Biochemist: The target is a DUF1918 domain-containing protein from an unclassified Amycolatopsis: MHAQPGDWLVVKGVRLDLPEQRGRIVATGKPDGSPPFTVRWLADDRVTTVFPGSDAVVLTETEIAEQDRKERSRFERLRALRRAKRGAHDART

The starting design is a 92-residue minibinder: MRLIELLERAEIELVESSEDLTIYRIRFPHPDLGELTMTIKDYPRRGYFSVEIDPPPDVDPAEVAREFGSNDAEFARDVKRIVEELRRRARQ

Structure prediction before any mutation:
């Protein structure tokens, strides 16, 4: 696993109902970009040293933006489907 | 000083315990870095772990990385020994 400063560390939630955690990688422990990473966490702004496991991935800024675009598009399709189903039930007396 | 020796004076909390994941939170003094909080996520079915170390606010994170990141294989062995010892103590 390799990173550059400015990349994101994305860690899976520990349970199904918990969201993934995202942290900005501000430094790498070695010049080749390998761990440990110095990470500034989005949720609470803490800065920690992380030795990542396979529960984490490194994404570039561009990849994070693309992931978010895909999730917004999926959410909008699901929301539209739910609204259409609710409207059909309500309109049918 | 070896990681396992630092943990002799540690306060240890079991944060999560399931078949798929065990999370320990460990607070311990370091002679040069002050009080550190270490979180270990152990995935027994997957055979790996992750570690996060949260230093005091006045400590440069680069010092933590140098202290614990200089030898990946040694660090991994030390964490596994710690997890095994914590599991033994929990049964007693």
């Amino acid at each position: 696993m390799h990173a550059q400063p400015g990349d994101w560390l994305v860690v899976k939630g520990v349970r199904l109902d918990l969201p993934e955690q995202r942290g900005r990688i501000v430094a790498t422990g070695k010049p080749d970009g390998s761990p440990p990473f110095t990470v500034r966490w989005l949720a609470d702004d803490r800065v920690t040293t992380v030795f990542p496991g396979s529960d984490a991935v490194v994404l570039t800024e561009t990849e994070i933006a693309e992931q978010d675009r895909k999730e917004r598009s999926r959410f909008e399709r699901l929301r539209a489907l739910r609204r259409a189903k609710r409207g059909a039930h309500d309109a049918r007396t | 000083m070896r990681l396992i020796e630092l943990l002799e004076r540690a306060e240890i909390e079991l944060v999560e315990s399931s078949e798929d994941l065990t999370i320990y939170r460990i607070r311990f003094p370091h002679p040069d870095l002050g009080e550190l909080t270490m979180t270990i996520k152990d995935y027994p079915r997957r055979g790996y772990f992750s570690v996060e170390i949260d230093p005091p606010p006045d400590v440069d994170p680069a010092e933590v990385a140098r202290e614990f990141g200089s030898n990946d294989a040694e660090f991994a062995r030390d964490v596994k020994r710690i997890v095994e010892e914590l599991r033994r103590r929990a049964r007693q």

What does the site look like?

Structural biologist: Binder strand 4 lies along a target strand, with binder V51 and I53 making backbone hydrogen bonds to target F51 and T49. The binder's helices cover the ring of target F51, its L21 and I23 rest on target V14, and salt bridges reach target K30, R46 and D55. The structures are modelled, so every effect on binding is a prediction, not a measurement.

Biochemist: Each mutant is compared with its parent, the best design so far. Is A65F a gain, a loss or neutral for binding?

Structural biologist: A large predicted loss. Binder A65, in helix 2, only grazes target P36 and T49. With phenylalanine there, no reliable bound arrangement emerges, perhaps because the ring needs more room than this spot offers.

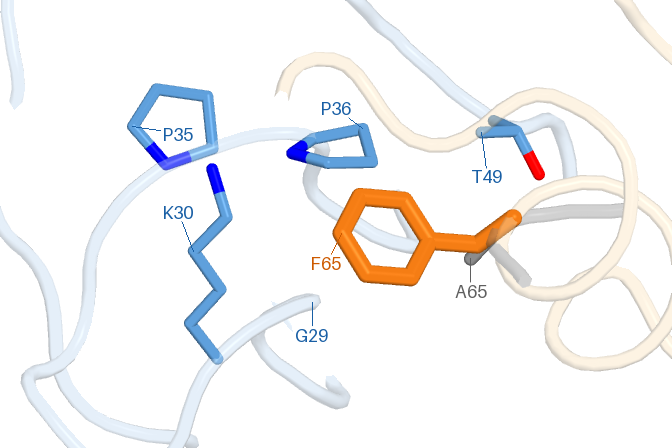
A65F laid onto the parent's pose, with the old side chain gray, the new one orange, and target residues including P36 and T49 blue. Throughout, dashed lines are the polar contacts of just the one model drawn; only those that persist from model to model count as bonds in the text.

Biochemist: How does K41E affect recognition of the target?

Structural biologist: Recognition is predicted to suffer. Binder K41, in strand 3, forms a salt bridge with target D55. The glutamate pairs with target R46 instead, in a different pose. An acid facing D55 would be repelled, which may explain the shift.

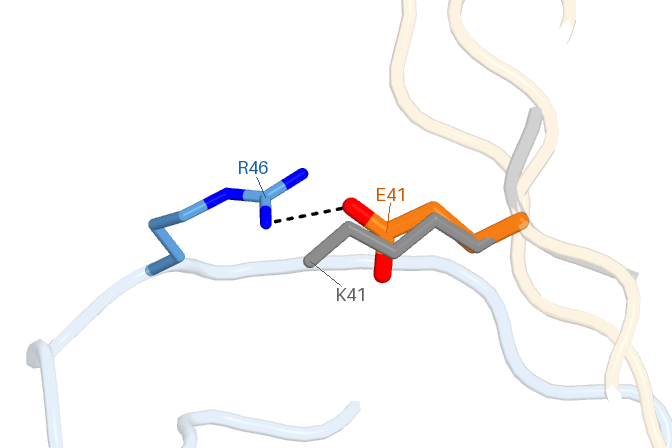
K41E and target R46, with the parent laid onto the mutant's pose.

Biochemist: What happens to binding with R46Q+I53T?

Structural biologist: Predicted binding decreases sharply, and the mutant cannot be placed with confidence. The binder's loop residue R46 lies near target K12, another positive charge, while I53 belongs to the paired strand. Glutamine should ease that repulsion, so the smaller, more polar threonine is my suspect, though the swaps are not separated.

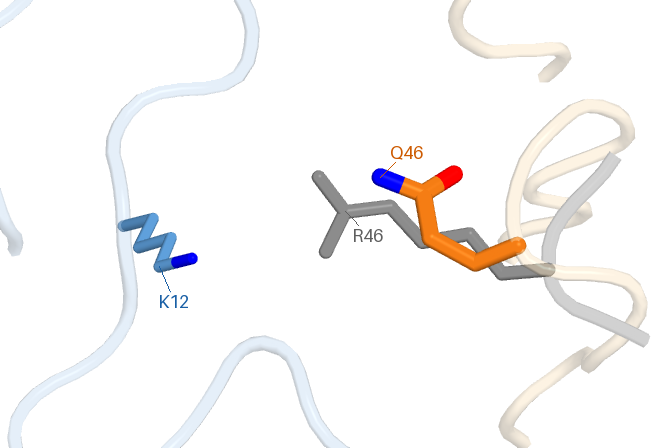
R46Q laid onto the parent's pose, near target K12.

Biochemist: Good or bad for binding: I53E+A65G?

Structural biologist: Very bad, by prediction, with no dependable pose. Binder I53 pairs its backbone with target T49, and A65 sits lightly against target P36 and T49. Glutamate favors strands less than isoleucine does, and glycine can loosen a helix, so either could be responsible.

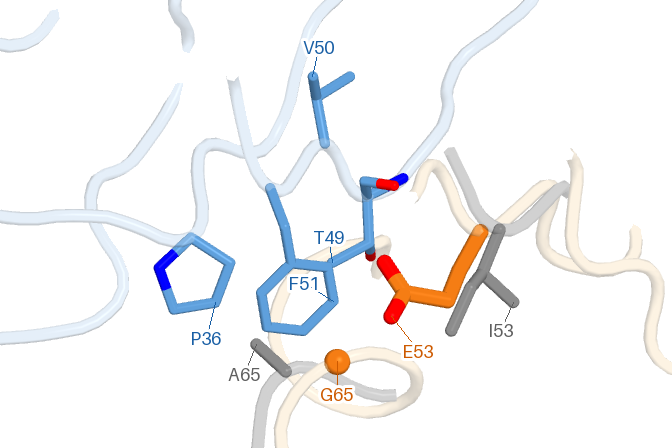
I53E+A65G laid onto the parent's pose, with target P36, T49, V50 and F51.

Biochemist: Is S50F a help, a hindrance or neither?

Structural biologist: A major hindrance in the model. Binder S50, in strand 4, fits against target P52. Phenylalanine reaches target V11, W41 and V50 instead. Binder Y48 now touches target D55, but K41 and Y43 lose hold of it, suggesting that the ring is accommodated at the expense of valuable polar bonds.

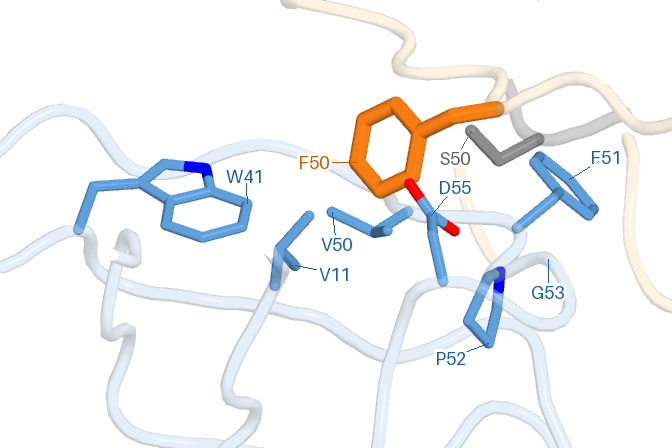
S50F among target residues including V11, W41, V50, P52 and D55.

Biochemist: Where does E16W+G69Y stand relative to the parent?

Structural biologist: Far behind in predicted binding. In binder strand 1, tryptophan lies against target R15, which E16 only brushed. In helix 2, tyrosine presses on target G29 and P36, where glycine made little contact. Meanwhile binder V64 leaves target T49 and F68 leaves target F51, so the added bulk may displace that helix.

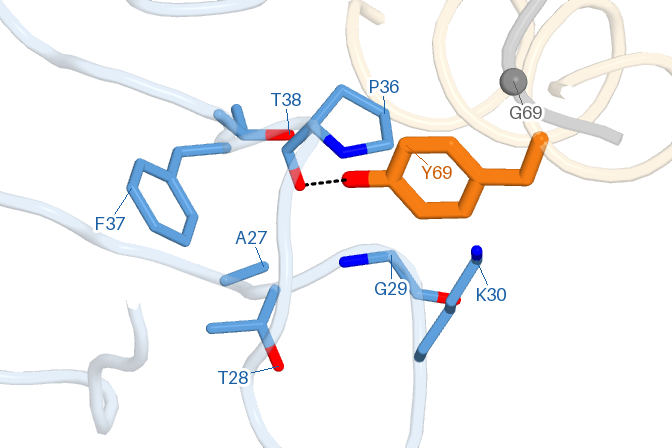
G69Y beside target residues including G29, K30 and P36.

Biochemist: Gain, loss or neutral: Y43K+D54S?

Structural biologist: A predicted loss. Binder Y43, in strand 3, hydrogen-bonds to target D55. Lysine makes a salt bridge there and touches target V14, but binder K41 loses its own bridge. In strand 4, serine gives up D54's salt bridge with target R46 and its packing on target T48. A new contact between binder I53 and target F51 apparently does not compensate.

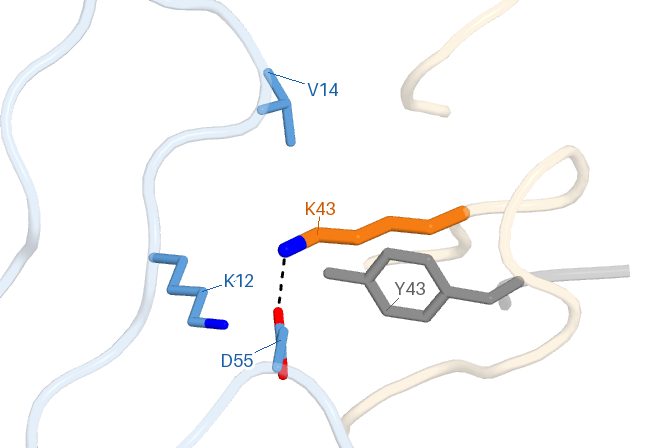
Y43K with target K12, V14 and D55.

Biochemist: What does V64S+F68D do to recognition?

Structural biologist: Predicted recognition suffers badly, and no convincing complex forms. These helix 2 residues supply nonpolar packing, V64 on target T49 and F68 on target F51. Serine and aspartate are probably poor substitutes, since burying polar groups without partners is costly.

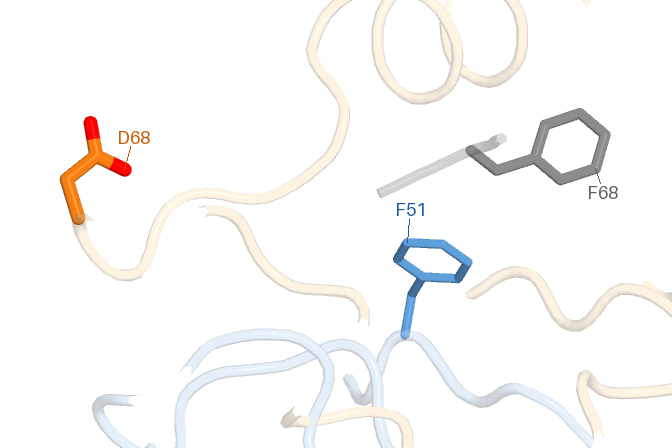
F68D laid onto the parent's pose, beside target F51.

Biochemist: If A76Y+R81E goes in, what happens to binding?

Structural biologist: Binding is predicted to increase, and this mutant becomes the parent. Neither helix 3 position had a steady contact before. Y76 now packs against target F51 and hydrogen-bonds to the backbone of target P52, while binder Y48 gains contact with target D55. E81 still has no consistent partner, so tyrosine is the likelier contributor, although neither swap appears alone.

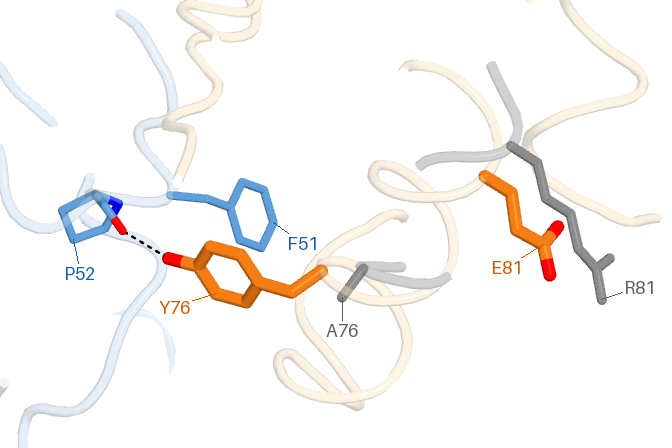
A76Y+R81E with target F51 and P52.

Biochemist: On that parent, is I23Q+P61N good or bad?

Structural biologist: Very bad for predicted binding. Binder I23, in strand 2, rests on target V14, and P61, in helix 2, on target V47. The mutant has no trustworthy pose, plausibly because polar amides are a poor match for those valines.

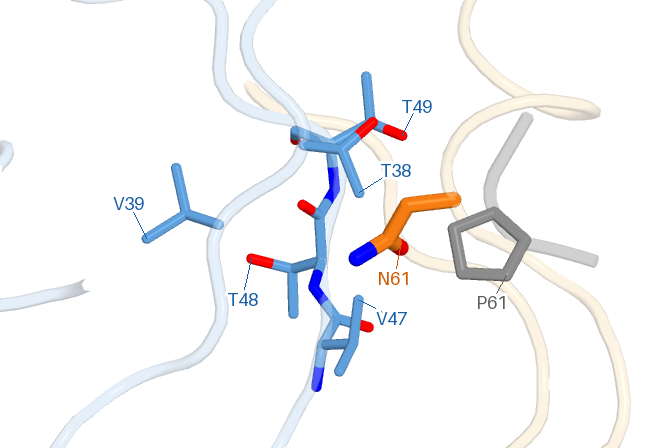
P61N laid onto the parent's pose, near target T38, V47 and T49.

Biochemist: What is your verdict on S50R: help, hindrance or neither?

Structural biologist: A severe predicted hindrance. Arginine trades serine's contact with target P52 for target V11 and V50. Nearby, binder E52 loses its hydrogen bonds to target W41 and T48 and leans on W41 instead. As with phenylalanine, a large side chain here seems to disturb its polar neighbors.

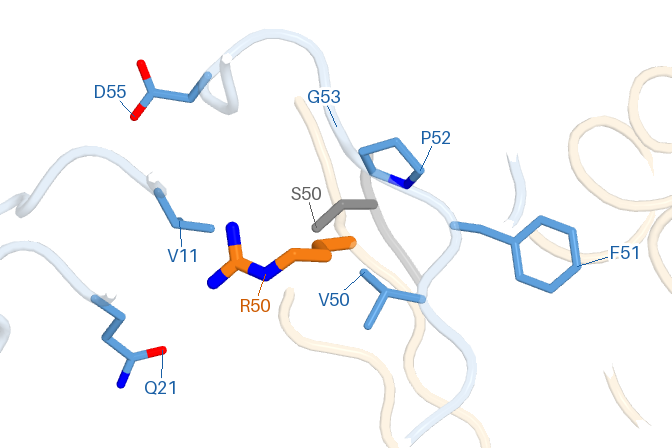
S50R among target residues including V11, V50 and P52.

Biochemist: Where does G69L stand against the parent?

Structural biologist: Far behind, the model says. Binder G69 just skims target K30, P36 and F51. Leucine packs against target G29, K30 and P36, but binder Y76 loses its hydrogen bond to target P52. Together with the tyrosine-containing mutant at 69, this suggests that glycine lets helix 2 sit close.

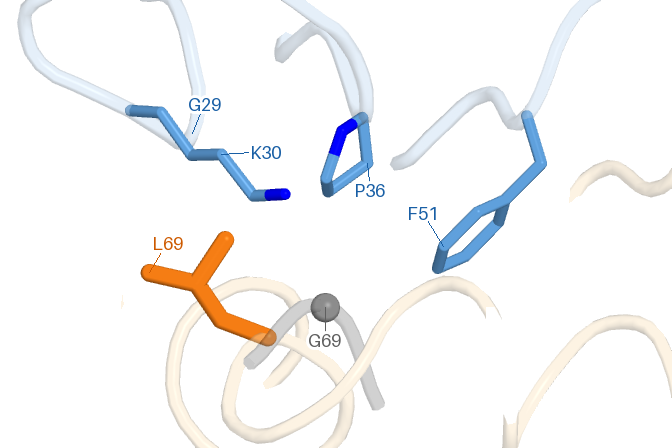
G69L with target G29, K30, P36 and F51.

Biochemist: How would you label F75Y: gain, loss or neutral?

Structural biologist: A computed loss. Binder F75, in helix 3, packs against target F51. Tyrosine keeps no stable contact, and neighboring Y76 loses its hydrogen bond to target P52. The added hydroxyl probably fits poorly in this nonpolar cluster.

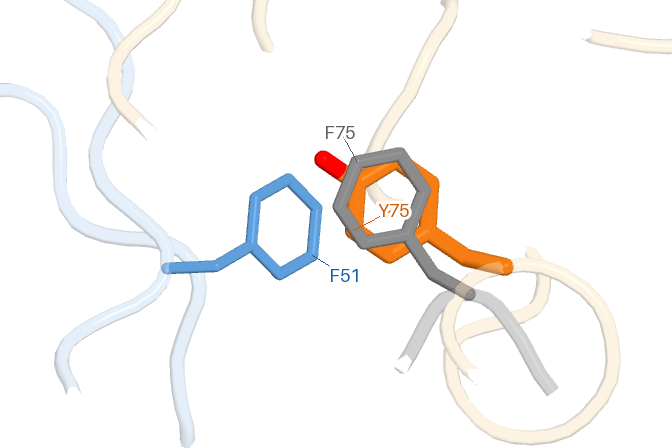
F75Y beside target F51.

Biochemist: How does recognition respond to Y48D?

Structural biologist: Predicted recognition improves, so the swap is carried forward. Binder Y48, in strand 4, lay against target S54 and D55. Aspartate hydrogen-bonds to both the backbone and side chain of S54, and binder R46 gains a bond to that serine too. This target loop seems better served by a short hydrogen-bond acceptor than by a ring.

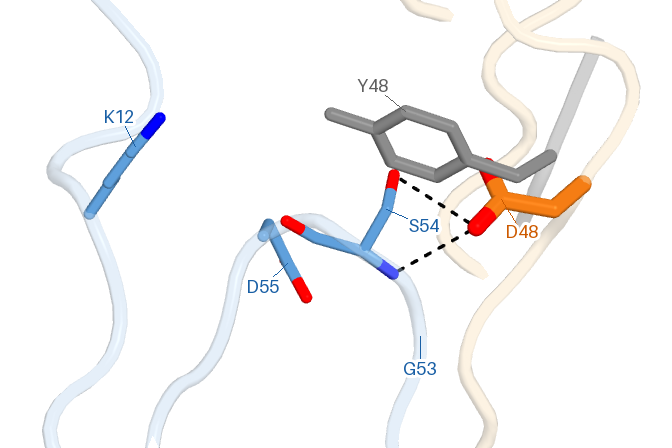
Y48D with target K12, G53, S54 and D55.

Biochemist: What happens to binding on adding E16F+L21V?

Structural biologist: Predicted binding stays about the same, and the parent is kept. Binder E16 has a salt bridge with target R15 in this parent, which phenylalanine exchanges for packing on target V14 and R15. In the binder loop, valine touches V14 as leucine did. The old and new contacts may be worth roughly the same.

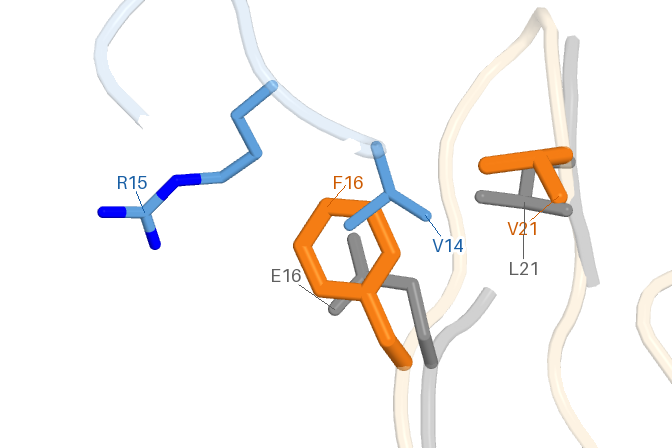
E16F+L21V with target V14 and R15.

Biochemist: Good or bad: S50D+E52Q?

Structural biologist: Bad, as modelled. Binder D50 still touches target P52 but brings a negative charge near target D55. Binder Q52 keeps the hydrogen bond to target W41 and packs against W41 and T48, yet lacks glutamate's hydrogen bond to T48 and salt bridge with target R46. Either change in charge could matter.

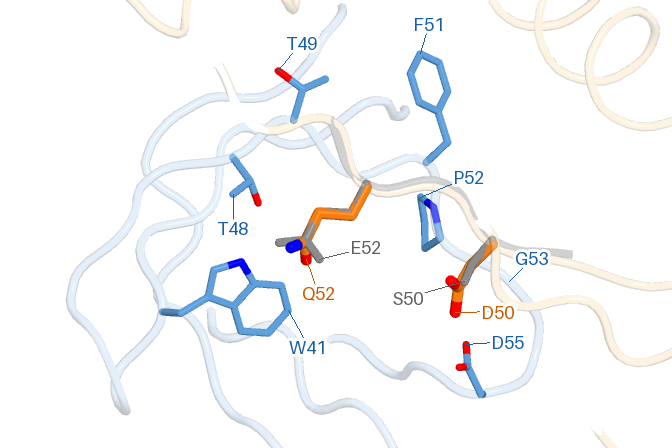
S50D+E52Q with target residues including W41, T48, P52 and D55.

Biochemist: Would K41V+I53N help, hinder or do neither?

Structural biologist: It is expected to hinder greatly, and no credible pose appears. Valine cannot replace binder K41's salt bridge with target D55. Asparagine is a poor strand former, so it may also weaken the pairing between binder position 53 and target T49.

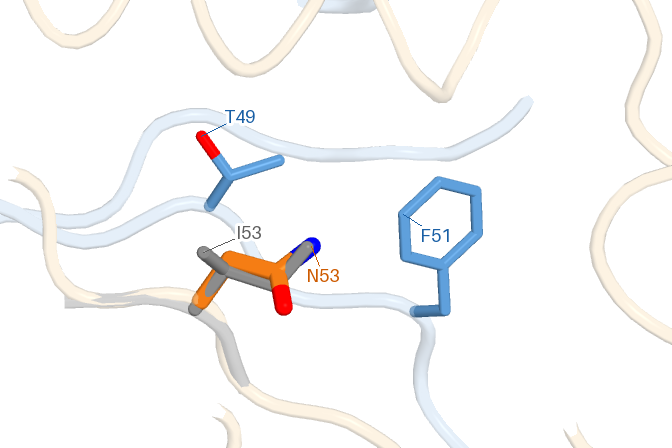
I53N laid onto the parent's pose, beside target T49 and F51.

Biochemist: And where does D48N+I53Q stand relative to the parent?

Structural biologist: Far behind in computed binding. Binder N48 keeps one hydrogen bond to target S54 but loses the one to its backbone, while Q53 preserves the pairing with target T49. That modest change does not explain so large a drop. Isoleucine may support the binder's own fold.

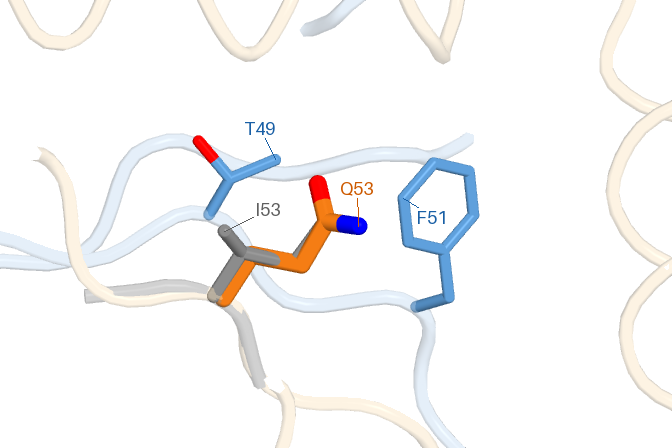
I53Q with target T49 and F51.

Biochemist: Which design comes out best overall?

Structural biologist: The one carrying Y48D+A76Y+R81E, which ranks above the start and has a confidently predicted interface: MRLIELLERAEIELVESSEDLTIYRIRFPHPDLGELTMTIKDYPRRGDFSVEIDPPPDVDPAEVAREFGSNDAEFYRDVKEIVEELRRRARQ

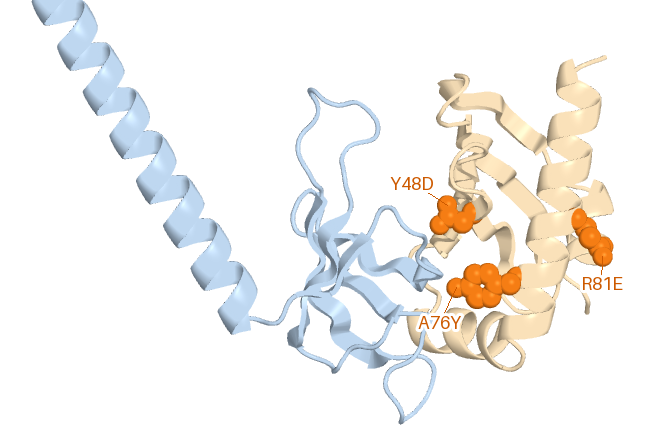
The whole final complex, with the target pale blue, the binder pale orange, and the side chains of Y48D+A76Y+R81E as orange spheres.

Biochemist: So what does this target want from a binder?

Structural biologist: The predictions favor a paired strand with nonpolar support. Binder V51 and I53 bond to the backbone of target F51 and T49, while V51, F68, F75 and Y76 surround the F51 ring. Y76 keeps that packing in the final model, though not its hydrogen bond to target P52. Nonpolar side chains at binder 21 and 23 cover target V14, and P61 covers target V47.

Around that core, they favor matched polar partners: binder K41 and Y43 for target D55, a short acid at 48 for target S54, E52 for target W41, T48 and R46, and D54 for that same arginine. Binder D72 pairs with target K30, though no mutant tests it. Position 16 appears to accept either an acid or a ring beside target R15.

They disfavor bulk at binder 50, 65 and 69, an acid at 41 and a hydroxyl on F75. Every mutant with a polar residue at 53 also fares far worse, though each carries a second swap, as do the mutants that turn 23 and 61, or 64 and 68, polar. Extra packing is no advantage in these models when it unseats the strand's polar bonds or the helices around target F51.